User: The target is the Helicobacter outer membrane lipoprotein carrier protein LolA: MKKLCMILLLFSAFSFGQNQQEVWRNVKSIEADFTQEIKGEKGAIPVVYKGKLYAADNKVKWLYVAPLAKEVYLEKTQAYIYEPELKQVTIGNLKENVDFIQILKRVQKIGKDSYKTQIGDIAYYVIIKDSKPYELKYTDSIDNVITIRFESVKMNAKIDGSVFIFQPPDDVEYIDAS
The starting antibody Fv, numbered sequentially along each chain, is: VH: EVQLQQSGPVLVKPGASVKISCKASGYTFTRKAMHWVRQSNGKSLEWIGRIIPLVGLTSYKHNFKDKASLTVDKSSSTAYMELHSLTSEDSAVYYCARGALDYWGQGTTLTVSS VL: QAVVTQESALTTSPGETVTLTCRSSTGAVTTSNYVNWVQEKPDHLFTGLIAGTSRRLPGVPARFSGSLIGDKAALTITGAQTEDEAIYFCALQYGNVLVFGGGTKLTVL

The predicted pose of the binder on its target:
């Protein structure tokens, strides 16, 4: 449970009709660099991760490269978290079938460049700049404030399906997150 | 302490199906993958496939996709391999092996004879 | 289809250092192949020696080591003993499948 809460997020597809003129809402795939800041208890130093996001075909991969390697695979409600340094794979199920592209389809405008949607008990805030996702912010179920900023965003480019294939070494241990 | 205990030898006719078992003890069954491997009369080892017991996810070598079916029973810590449409070319000793190939079962001899 | 090639046979003497190799048809062997080494002793007794290229499995004597040498994986036995006479297999991971080598018969005279 605690390890899955550090991952993220996610969603169901939903289409809003009014005030939807933004082309980014129709994105079919996203590839981006990201910086993720996790703020926990007051006074604690935030944890900062960097990596790459791949999203397409109802699949999401968060590839963390710093400070430690981690690979997060999401499809529907199933999550796999591979931590190579621990030789460990954590497997769990999310409460909601949500991915980043589905957030973009569901958000409603709340200000200049600012958008919001509610999924389950979590409110997601998105900032769009230059017609591209710039920031995703939310508070998780254990009160961590998560801020994810995107750079080098590529929308609708072809993503090789092999990116999403979960292929850990055979010497890993498997842990149930439930 | 880790033990993988396989079911006994099997003699069957061509066209039959068989199910081989591998009962694990001495560790938490769901924490490790389980491999199946065969060795035919002085030949090298052939990897058949792997199952991740925690979720039942399988991978097979291409030439075994229609020959073998891997399953587990988590409550009895037992892995199973069912072999289909057997021919004399399937006569071999079949092994289960734990994730890192560190512990192996004792082998199950399968003889397919007319 | 990847082919994994090993020496068919090697001979050594007690106390000597011997190196067994494992080659991939697809190119240089890397840490992404997660090389395993397995020992088969008489009467089909299989035991794992090395996992993940170089990690010695629990209970395996310190004289066994795994490494990458040039484009190949290697199993080195430093100070071979008569009980090391066996067949040694390597296995390479290619994505979600494993491929075994043909095995090396090591004779210790």
């Amino acid at each position: 449970m605690k390890k899955l809460c550090m991952i993220l997020l996610l969603f169901s597809a939903f289409s809003f009709g009014q005030n939807q003129q933004e082309v980014w809402r129709n994105v079919k795939s996203i590839e981006a660099d990201f910086t993720q800041e996790i703020k926990g208890e007051k006074g604690a130093i935030p944890v900062v991760y960097k990596g790459k996001l791949y999203a397409a075909d109802n699949k999401v991969k968060w590839l963390y490269v710093a400070p430690l390697a981690k690979e997060v695979y999401l499809e529907k409600t199933q999550a796999y978290i591979y931590e190579p340094e621990l030789k460990q794979v954590t497997i769990g199920n999310l409460k909601e079938n949500v991915d980043f592209i589905q957030i973009l389809k569901r958000v409603q405008k709340i200000g200049k460049d600012s958008y919001k949607t509610q999924i389950g008990d979590i409110a997601y805030y998105v900032i769009i700049k230059d017609s591209k996702p710039y920031e995703l912010k939310y508070t998780d179920s254990i009160d961590n404030v998560i801020t994810i900023r995107f750079e080098s965003v590529k929308m609708n480019a072809k993503i090789d399906g092999s990116v999403f294939i979960f292929q850990p070494p055979d010497d890993v241990e498997y842990i149930d997150a439930s | 302490e880790v033990q993988l205990q396989q079911s006994g030898p099997v003699l069957v006719k061509p066209g039959a199906s068989v199910k081989i078992s591998c009962k694990a003890s001495g560790y938490t069954f769901t924490r490790k993958a389980m491999h199946w491997v065969r060795q035919s009369n002085g030949k090298s080892l052939e990897w058949i496939g792997r199952i991740i017991p925690l979720v039942g996810l399988t991978s097979y070598k291409h030439n075994f996709k229609d020959k073998a079916s891997l399953t587990v029973d988590k409550s009895s810590s037992t892995a199973y391999m069912e072999l289909h449409s057997l021919t004399s070319e399937d006569s071999a000793v079949y092994y289960c092996a734990r994730g890192a190939l560190d512990y192996w079962g004792q082998g199950t001899t399968l003889t397919v004879s007319s | 289809q990847a082919v994994v090639t090993q020496e068919s046979a090697l001979t050594t003497s007690p106390g000597e250092t011997v190196t067994l190799t494992c080659r991939s048809s697809t190119g240089a062997v890397t840490t992404s192949n997660y090389v395993n080494w397995v020992q088969e002793k008489p009467d089909h007794l299989f035991t794992g020696l090395i996992a993940g290229t170089s990690r010695r499995l629990p209970g395996v004597p310190a004289r066994f080591s795994g490494s990458l040498i040039g484009d190949k994986a290697a199993l080195t036995i430093t100070g071979a003993q008569t009980e090391d006479e066996a067949i040694y297999f390597c296995a390479l991971q290619y994505g979600n499948v494993l491929v075994f080598g043909g095995g090396t018969k090591l004779t210790v005279l």

Model: Every structure and binding outcome here is a computational prediction, not an assay result.

User: Which way does affinity move with VH L54I + VH G99F + VL G95H? VH Leu54 rests against target Ile91, Tyr174 and Asp176, while the VH and VL glycines graze target Asp170 and Gln167, respectively.

Model: Sharply downward, in the prediction. No reliable pose emerges. Replacing glycines with rings may crowd the interface, but no swap can be singled out.

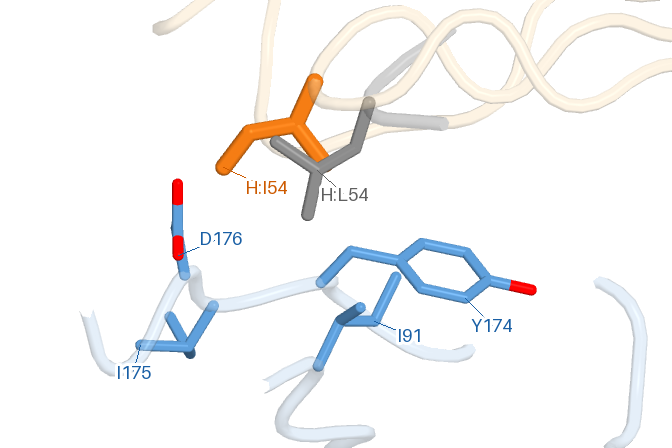
VH L54I near target Ile91, Tyr174 and Asp176, with the old side chain gray, the new one orange and the target blue. Each close-up shows one of several predicted models, with close polar atoms joined by dashes; the description keeps to bonds found in a majority of the models.

User: Does VH I52L disrupt association? This CDR-H2 isoleucine lies against target Tyr174.

Model: Yes, predicted association is badly disrupted, leaving no trustworthy pose. Leucine is equally large and greasy, so the fit probably depends on where the side chain branches.

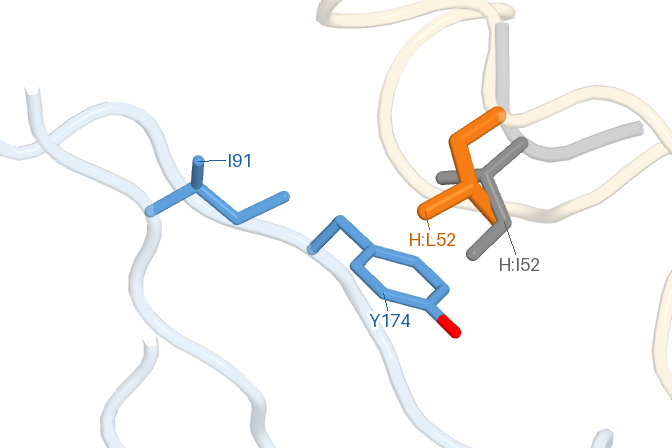
VH I52L near target Ile91 and Tyr174.

User: Will VH L57W let the binder engage more strongly? The leucine only brushes target Tyr80.

Model: No, about as strongly in the model, so the starting design remains the template. Tryptophan meets target Tyr80 and Phe166, but VH Leu54 loses target Ile91, perhaps cancelling the gain.

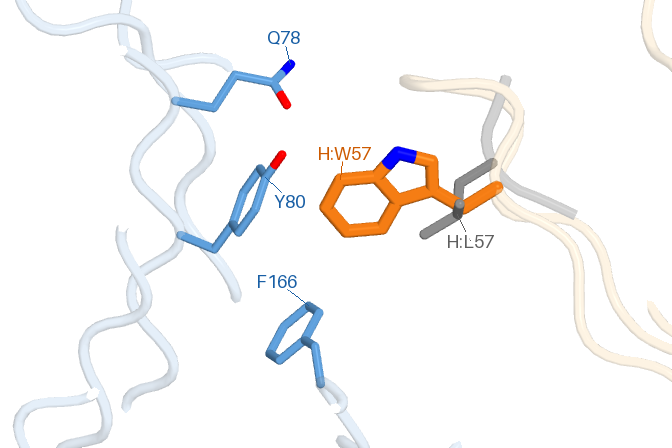
VH L57W near target Tyr80 and Phe166.

User: Where does VL Q93K take affinity? This CDR-L3 glutamine hydrogen-bonds to the backbone of target Pro168.

Model: Upward, by prediction, making this mutant the template. Lysine takes over the salt bridge to target Asp170 from VH Arg50. VH His35 gains a hydrogen bond to that aspartate, and VL Asn96 one to the target's Phe166 backbone. Better polar pairing along this loop probably helps.

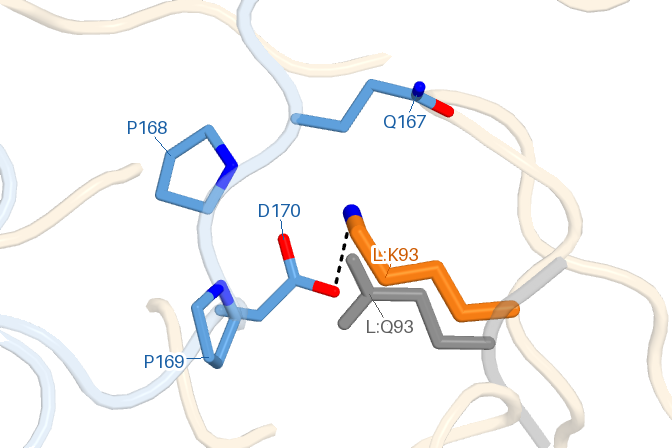
VL Q93K near target Pro168 and Asp170.

User: Is association disrupted by VH K32R + VH V55T + VL Y34H? VH Lys32 salt-bridges target Glu173, VH Val55 contacts target Ile91, and VL Tyr34 contacts target Pro169.

Model: Yes, modelled binding weakens. Threonine and histidine keep those contacts, but arginine merely skims Glu173 and its neighbours. The missing salt bridge is a plausible, unproven cause.

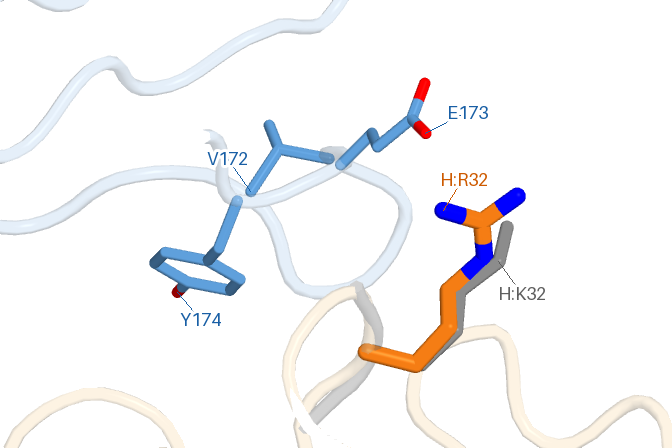
VH K32R near target Val172, Glu173 and Tyr174.

User: Will VH T30F + VH L54K + VH L57D strengthen engagement? VH Thr30 and Leu57 graze target Tyr174 and Tyr80, respectively, while VH Leu54 nestles against target Ile91, Tyr174, Ile175 and Asp176.

Model: No, predicted engagement is far weaker. Phenylalanine still only grazes Tyr174, and the new aspartate finds no steady partner. Lysine keeps Ile91 and salt-bridges Asp176 but loses Tyr174 and Ile175, possibly a poor trade on a largely hydrophobic patch.

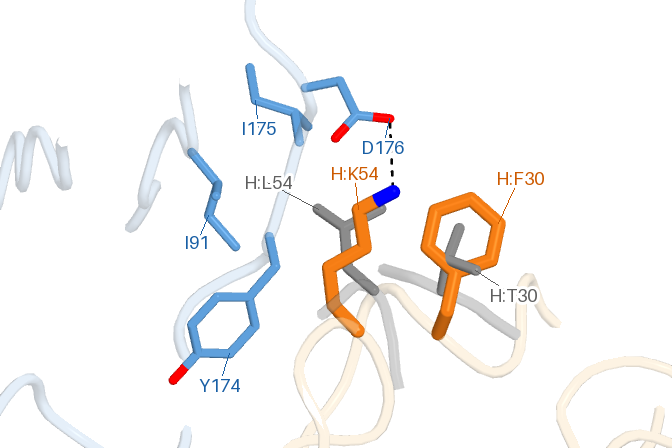
VH L54K and VH T30F near target Ile91, Tyr174, Ile175 and Asp176.

User: How does affinity move with VL R55D + VL K93Y + VL G95Q? VL Arg55 salt-bridges target Asp171 but sits near the like-charged target Lys87. VL Lys93 pairs with target Asp170, and VL Gly95 brushes target Gln167.

Model: Computed affinity rises, and the template takes all three swaps. The new aspartate pairs with Lys87, though it now neighbours the like-charged Asp171. Tyrosine lies against Gln167 and hydrogen-bonds to Asp170, and glutamine reaches target Ser162 and Ile165. VH Arg50 and VL Asn36 gain hydrogen bonds to Gln167 and Asp170, respectively. Broader coverage may explain the improvement.

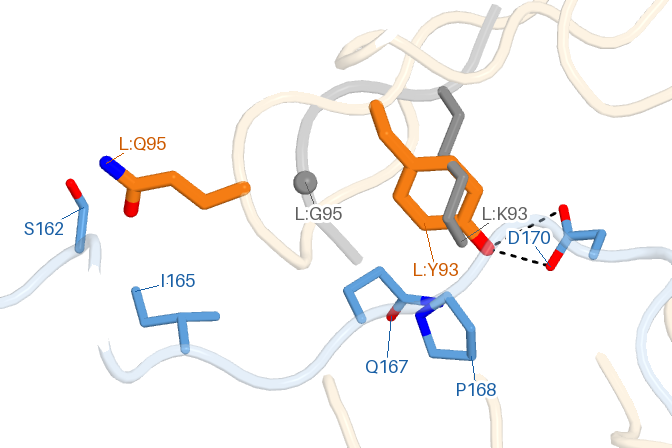
VL K93Y and VL G95Q near target Ser162, Ile165, Gln167 and Asp170.

User: Does VH R31I + VH A33S + VL Y93F disrupt association? VH Arg31 salt-bridges target Glu173 and bonds backbone to backbone with target Tyr174, which VH Ala33 skims. VL Tyr93 holds target Gln167 and Asp170.

Model: Yes, severely, in a prediction with no dependable pose. Isoleucine cannot form the salt bridge and phenylalanine lacks tyrosine's hydroxyl, so either loss could matter.

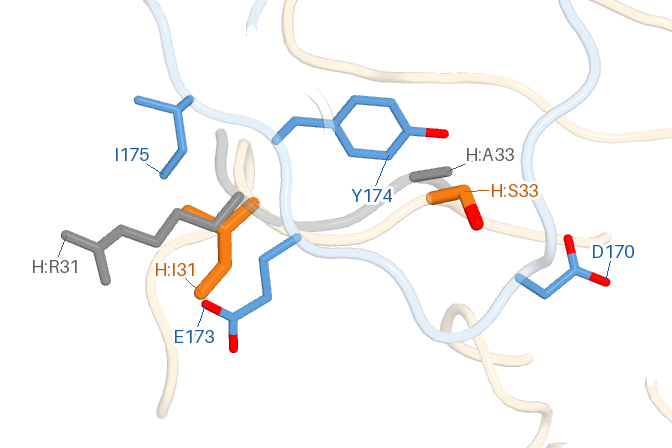
VH R31I and VH A33S near target Glu173 and Tyr174.

User: Will VH R50Y + VL G52A + VL Y93F give stronger engagement? VH Arg50 and VL Tyr93 hydrogen-bond to target Gln167 and Asp170, respectively, and VL Gly52 grazes target Pro169.

Model: No, much weaker engagement is expected, and the pose is uncertain. Losing the hydroxyl is again a suspect, but Y93F never appears alone.

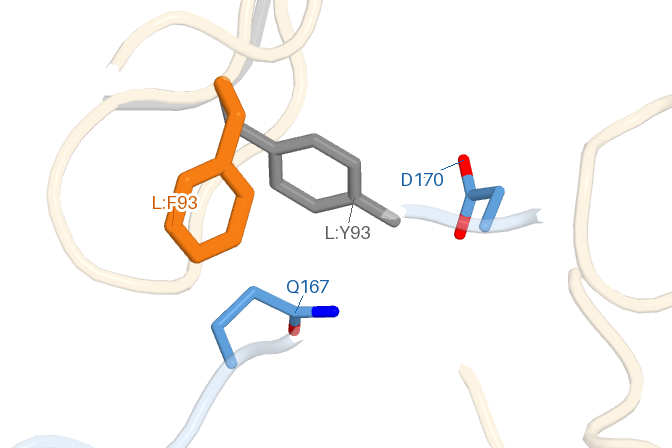
VL Y93F, laid onto the template's pose, near target Gln167 and Asp170.

User: Which direction does affinity take with VH L54M? The leucine sits against target Ile91, Tyr174, Ile175 and Asp176.

Model: Steeply downward, as modelled. Methionine touches the same residues, so contacts don't explain the drop. Leucine's shape may simply fit better.

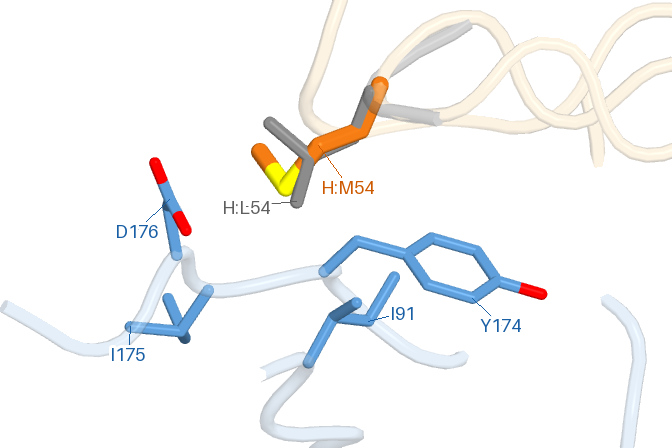
VH L54M near target Ile91, Tyr174, Ile175 and Asp176.

User: Does VH H35R disrupt association? This CDR-H1 histidine hydrogen-bonds to target Asp170.

Model: Yes, predicted association suffers greatly. Arginine salt-bridges Asp170, yet VH Leu54, VL Tyr34 and VL Ala51 lose target Ile175, Pro168 and Asp171, respectively. The longer side chain may push the partners out of alignment.

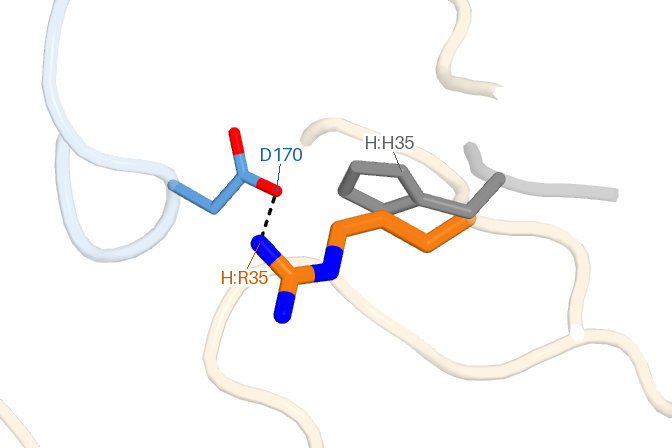
VH H35R near target Asp170.

User: Will VH R50Q let the binder engage more strongly? This CDR-H2 arginine hydrogen-bonds to target Gln167.

Model: No, far less strongly, by prediction. Glutamine hardly reaches Gln167 or target Asp170, and VH Lys32 loses its bridge to target Glu173. Arginine's length and charge probably help seat the loop.

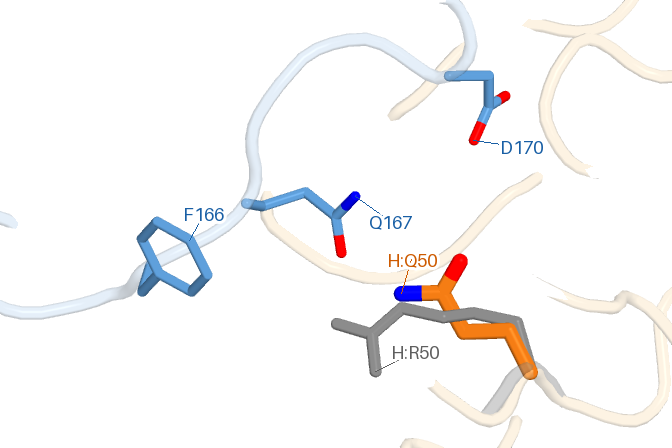
VH R50Q near target Gln167 and Asp170.

User: Where does affinity go with VH K32S + VH I52R + VL Y93N? The old residues contact target Glu173, Tyr174, and Gln167 with Asp170, respectively.

Model: Far down, in the computation, with no credible pose. Each swap alters an established contact, so the cost may be shared.

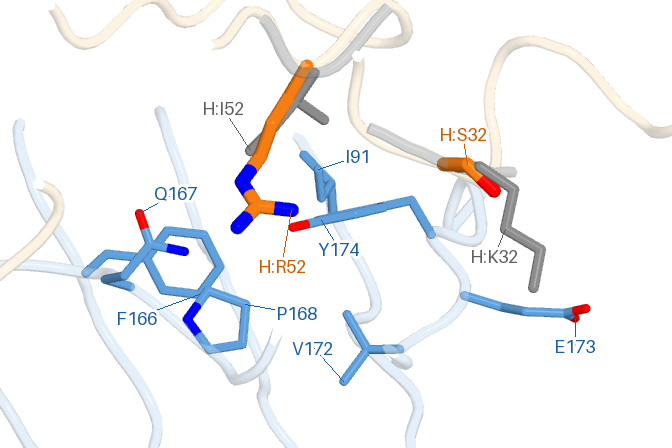
VH I52R and VH K32S, laid onto the template's pose, near target Glu173 and Tyr174.

User: Does VH V55A + VL Y34H + VL Q95H disrupt association? VH Val55 touches target Ile91, VL Tyr34 target Pro168 and Pro169, and VL Gln95 target Ser162 and Ile165.

Model: No, predicted association is promoted, and this mutant becomes the template. All those contacts persist, while alanine adds target Tyr80 and VL His34 hydrogen-bonds to the target's Gln167 backbone. That bond may help, but histidines at VL 34 and 95 also appear in weaker mutants, so context likely matters.

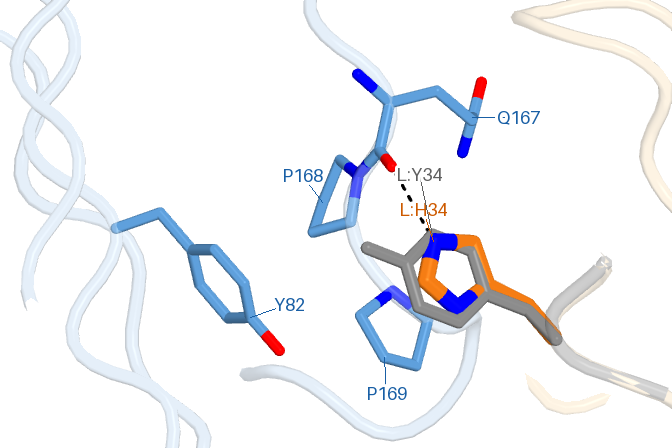
VL Y34H near target Gln167, Pro168 and Pro169.

User: Which design is best overall?

Model: That last mutant, with a confidently modelled interface and far better predicted binding than the start. It carries VH V55A + VL Y34H + VL R55D + VL Q93Y + VL G95H: VH: EVQLQQSGPVLVKPGASVKISCKASGYTFTRKAMHWVRQSNGKSLEWIGRIIPLAGLTSYKHNFKDKASLTVDKSSSTAYMELHSLTSEDSAVYYCARGALDYWGQGTTLTVSS VL: QAVVTQESALTTSPGETVTLTCRSSTGAVTTSNHVNWVQEKPDHLFTGLIAGTSDRLPGVPARFSGSLIGDKAALTITGAQTEDEAIYFCALYYHNVLVFGGGTKLTVL

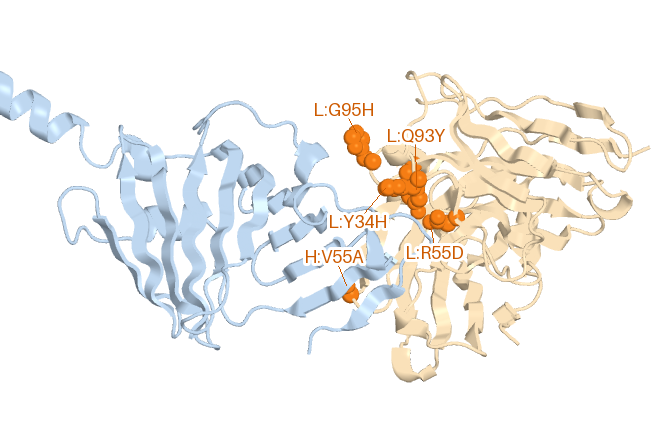
The final complex, with the target pale blue, the binder pale orange and changed side chains as orange spheres.

User: What does this target want from a binder?

Model: The predictions favor polar partners for the target's loop around Gln167 and Asp170: VH His35 and Arg50, and VL His34, Asn36 and Tyr93. They favor precisely shaped hydrophobic side chains, VH Ile52 and Leu54, against target Tyr174 and its surroundings. The best design also pairs VH Lys32 with target Glu173 and VL Asp55 with target Lys87, and covers target Ile165 with VL His95, though these contributions are not isolated.

They disfavor even conservative swaps at VH 52 and 54, shortening VH Arg50, and forcing a salt bridge with a longer side chain at VH 35. Extra bulk at VH 57 brings no predicted gain.